# Shaping a minibinder for a MerR family regulator

Our target is a MerR family transcriptional regulator from Actinomycetes, or possibly one domain of it.

Here is its sequence: MASNARGVFAISVAAEMASMEIQNLRVYERRGLIQPDRTAGGTRLYSPDDVDRLRRIGDLLEEGLNLVGIRHVLALEEEVAHLRRKLGR

The site combines the target's N-terminal loop, the helix that follows, and a few residues farther along the chain. Facing it are helices 2 and 3 of a 91-residue minibinder.

We start from this design: SNNSAANLTEEELKEIIKILIELTKEMIKEVPDNPDARETLKIALKEAENAKPNPEHLFNIAEELLMIAKVVIKDPSKYIEILEKIIKLLQ

All structures and binding effects here come from computation, with nothing measured at the bench. We compare each mutant with the parent, the best design so far, and keep a replacement only when it improves the prediction.

## 1. I to M at position 43

Let's begin on helix 2, where the binder's I43 rests against target V8 and L45. The mutant is a much poorer predicted binder. It has no reliable placement on the target, which suggests that flexible methionine cannot reproduce isoleucine's compact, branched fit.

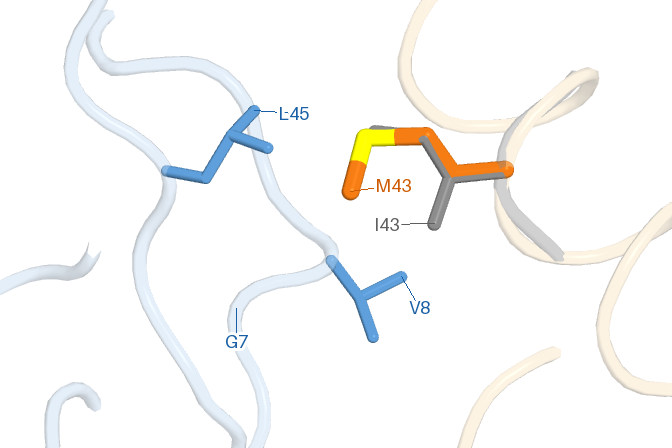
I to M at position 43 is overlaid on the parent's pose, with the old side chain gray, the new one orange, and target G7, V8 and L45 blue. These views use one predicted model apiece and draw its polar contacts as dashes; the text follows the consensus of the predictions, so the two can differ.

## 2. M to I at position 67

Now take the opposite swap on helix 3, where M67 touches target F9 and M17. This is predicted to be strongly deleterious. The binding arrangement becomes uncertain, perhaps because isoleucine lacks the reach to span those residues.

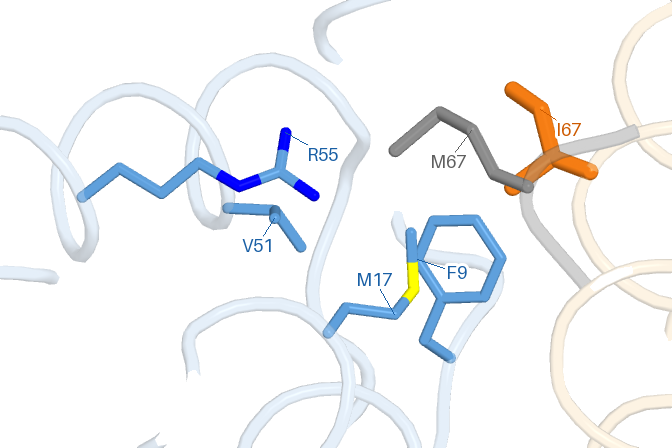
M to I at position 67 is shown with target F9, M17, V51 and R55.

## 3. T to D at position 40

The binder's T40 sits against target V8, F9 and V13 and hydrogen-bonds to the backbone of A10. Aspartate gives a far poorer predicted binder, with no dependable complex. Burying a charge among these nonpolar side chains is probably costly.

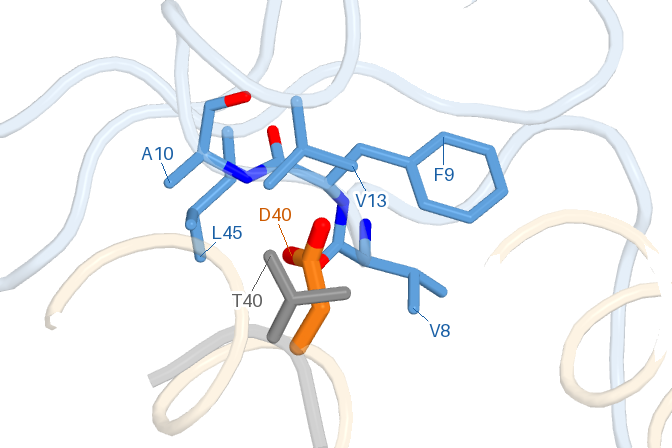
T to D at position 40 is overlaid on the parent's pose near target V8, F9, A10 and V13.

## 4. E to Q at position 64

On helix 3, E64 leans on target V8. Removing its charge is predicted to be neutral, so the parent stays. Glutamine only grazes target A2, S3 and V8, while binder N60 gains a hydrogen bond to the A2 backbone. These small shifts may cancel.

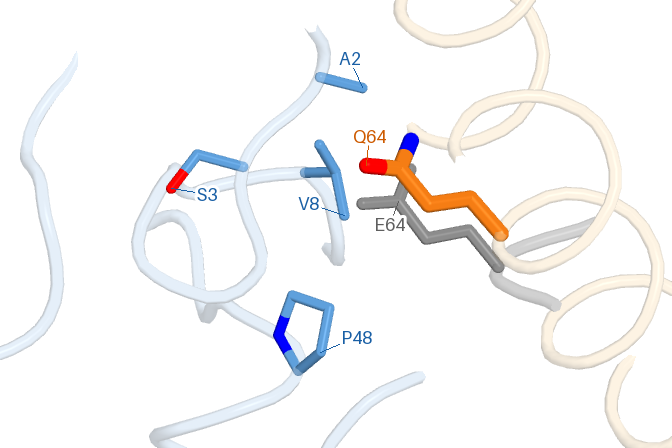
E to Q at position 64 appears beside target A2, S3, V8 and P48.

## 5. D to N at position 36

The binder's D36 contacts target A10 and S12, hydrogen-bonding to both the backbone and side chain of the serine. Asparagine is predicted to be highly deleterious, and no convincing complex emerges. The shapes are similar, so those bonds likely depend on a charged carboxylate with two accepting oxygens.

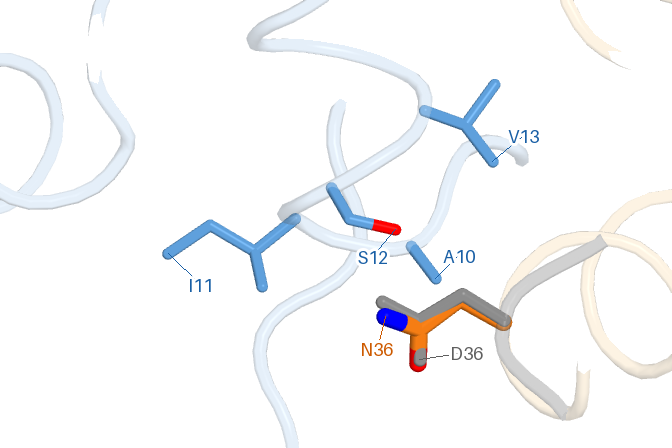
D to N at position 36 is overlaid on the parent's pose near target A10, I11, S12 and V13.

## 6. V to Y at position 72

Back on helix 3, V72 meets target V13. With tyrosine we get a much poorer predicted binder, whose position on the target is unclear. The large ring may simply not fit.

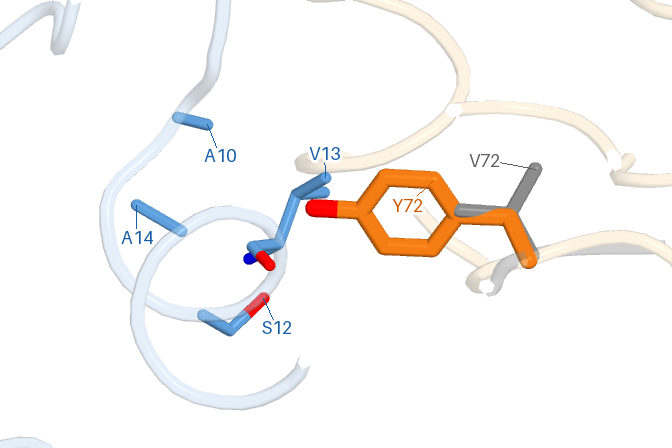
V to Y at position 72 is overlaid on the parent's pose near target A10, S12, V13 and A14.

## 7. N to Y at position 60

The binder's N60 just brushes target A2. Tyrosine is predicted to be beneficial, and this mutant becomes our parent. The new side chain makes only glancing contact with target N4, so the contacts leave the gain unexplained.

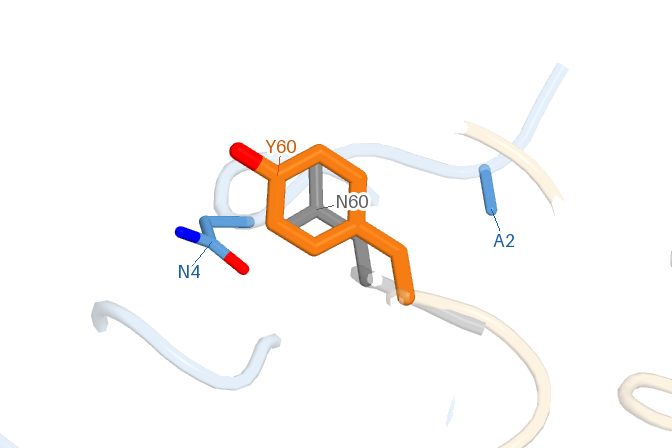
N to Y at position 60 is shown with target A2 and N4.

## 8. A to I at position 44

On helix 2, A44 has no consistent contact with the target. The isoleucine mutant is a better predicted binder, so we carry I44 forward with Y60.

Isoleucine reaches target V8, plausibly filling space that alanine leaves empty. Around it, binder T40 gains a hydrogen bond to the V8 backbone, binder E47 forms a salt bridge with target R6, and binder Y60 settles against target A2. Meanwhile, target V13 loses contact with binder T40 and V72, and target F9 with binder I68. The whole interface seems to shift toward the loop.

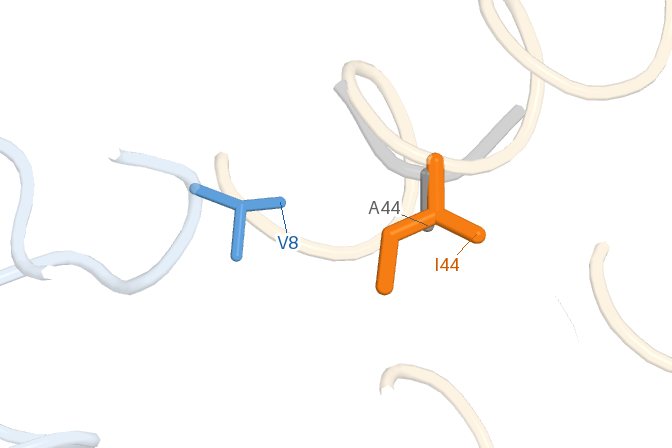
A to I at position 44 appears beside target V8.

## 9. T to D at position 40

In this parent, T40 hydrogen-bonds to the target backbone at V8 and A10 and lies against V8 and F9. Aspartate is again predicted to be severely deleterious, leaving no trustworthy binding mode. Besides bringing a charge, it lacks the hydroxyl donor that this backbone probably needs.

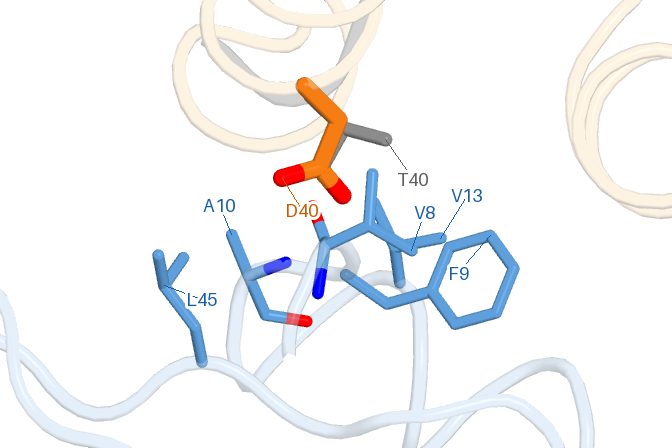
T to D at position 40 is overlaid on the current parent's pose near target V8, F9 and A10.

## 10. M to I at position 67

The binder's M67 now touches target P48 and V51 as well as F9 and M17. Once more, isoleucine makes a far poorer predicted binder with an uncertain placement. A long, flexible chain seems to suit this hydrophobic patch in both backgrounds.

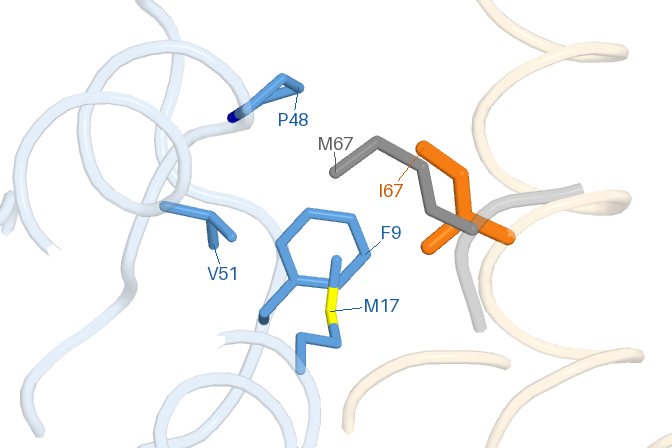
M to I at position 67 is shown among target F9, M17, P48 and V51.

## 11. E to N at position 47

Next comes binder E47, which touches target A2 and pairs with the charge of R6. The replacement is predicted to make little difference, and we keep glutamate. Asparagine holds no steady contact, while binder E64 picks up target F9. Either the salt bridge contributes little or the new packing offsets its loss.

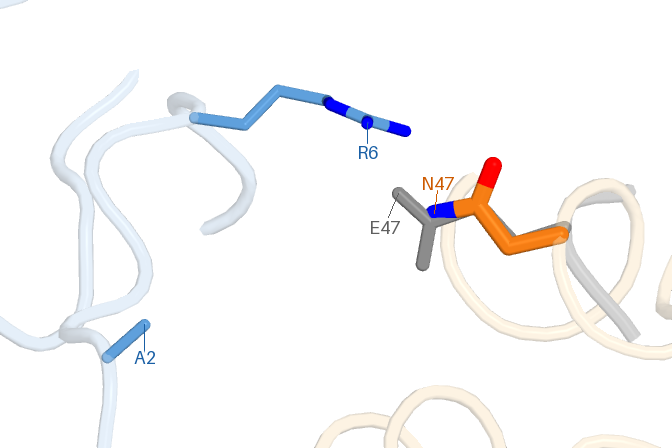
E to N at position 47 appears with target A2 and R6.

## 12. E to D at position 63

On helix 3, E63 makes no regular contact with the target. Shortening it is predicted to be neutral, and the parent stands. Aspartate also stays clear of the target and preserves the charge, which probably explains the tolerance.

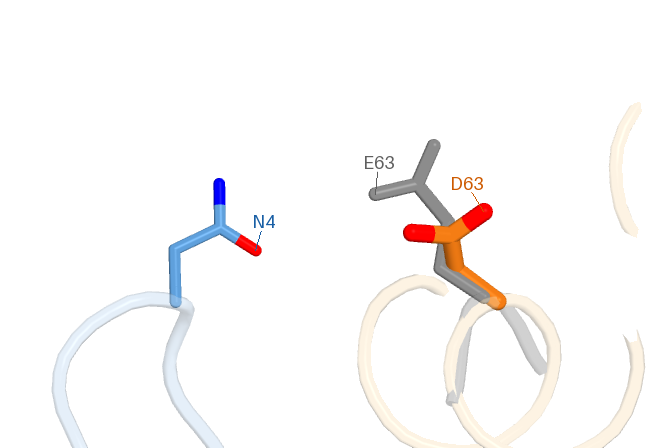
E to D at position 63 is shown with target N4.

## 13. V to M at position 71

The binder's V71 nestles against E16 and M17 on the target's helix. Methionine yields a much poorer predicted binder that cannot be placed reliably. The longer side chain may crowd the meeting of the two helices.

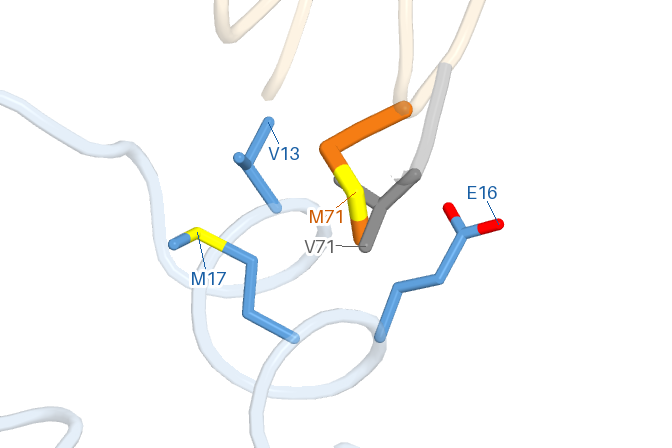
V to M at position 71 appears beside target V13, E16 and M17.

## 14. I to M at position 61

The binder's I61 only skims target A2. This replacement is predicted to be strongly deleterious. Methionine skims the same residue, so the contacts offer no explanation, although packing within the binder could be disturbed.

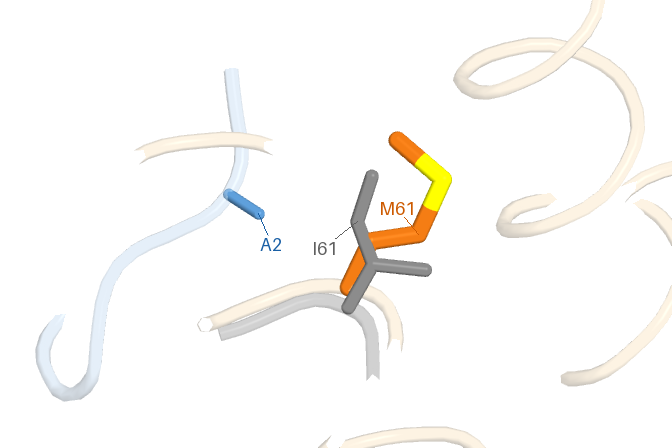
I to M at position 61 is shown with target A2.

## 15. E to Q at position 64

We return to binder E64, still against target V8, in a parent carrying I44 and Y60. Here glutamine is predicted to be beneficial, and we keep it.

Q64 hydrogen-bonds to the backbone of target S3 and contacts both V8 and F9. Binder E47 trades its packing against target A2 for a bond to that residue's backbone, and also touches target M1. Glutamine's amide can donate a hydrogen bond, which may be its advantage. Since the same replacement is neutral in mutant 4, the benefit apparently depends on I44, Y60 or both.

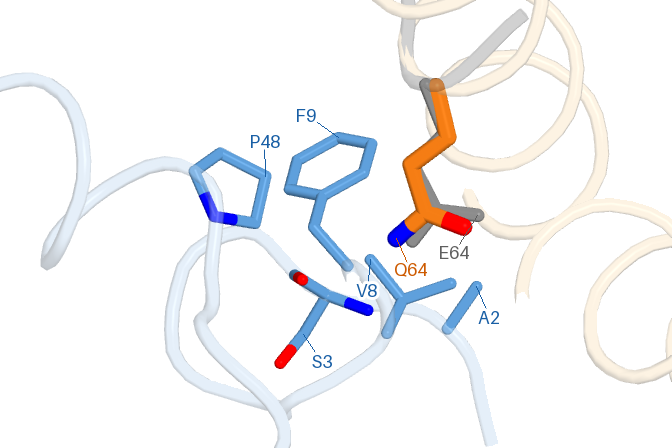
E to Q at position 64 appears among target A2, S3, V8 and F9.

## 16. Q to T at position 64

The parent's Q64 links the target's S3 backbone with V8 and F9. With threonine, the mutant is a far poorer predicted binder. Of those contacts, only F9 remains. Binder E47 loses its bond to target A2 and binder Y60 its packing against target N4, though binder V72 regains target V13. Threonine is probably too short to bridge the loop.

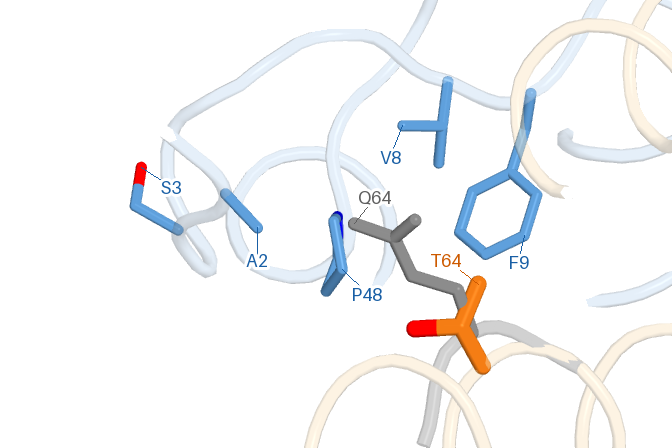
Q to T at position 64 is shown with target A2, S3, V8 and F9.

## What this target wants

The best design is mutant 15, which combines A to I at position 44, N to Y at position 60 and E to Q at position 64. It is a far better predicted binder than the start, and its interface is modelled with confidence.

Here is its sequence: SNNSAANLTEEELKEIIKILIELTKEMIKEVPDNPDARETLKIILKEAENAKPNPEHLFYIAEQLLMIAKVVIKDPSKYIEILEKIIKLLQ

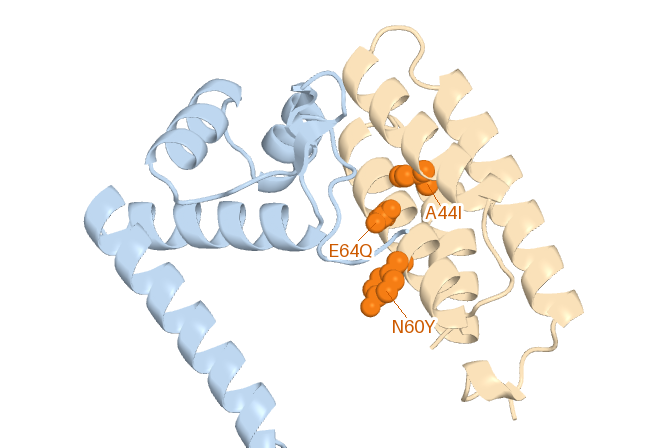
The final complex shows the target in pale blue, the binder in pale orange, and the side chains that differ from the start as orange spheres.

So what do the predictions favor? At the center, they favor well-fitted hydrophobic side chains: isoleucines at binder positions 43 and 44 against target V8, a long methionine at 67 across target F9, M17 and P48, and a compact valine at 71 against the target's helix.

Around that center, they favor polar groups that hold the target's backbone: aspartate at binder position 36, threonine at 40 and, in this background, glutamine at 64. Tyrosine is preferred to asparagine at 60, beside the loop. Binder H57 and E47 also bond to the loop's backbone, though H57 is untested and E47 looks replaceable in the one parent where it is varied.

The predictions argue against adding charge at 40, removing it at 36, shortening 64 or 67, enlarging 71 or 72, and putting methionine at 43 or 61. Even among hydrophobic residues, this site appears to want a particular length and shape at each position.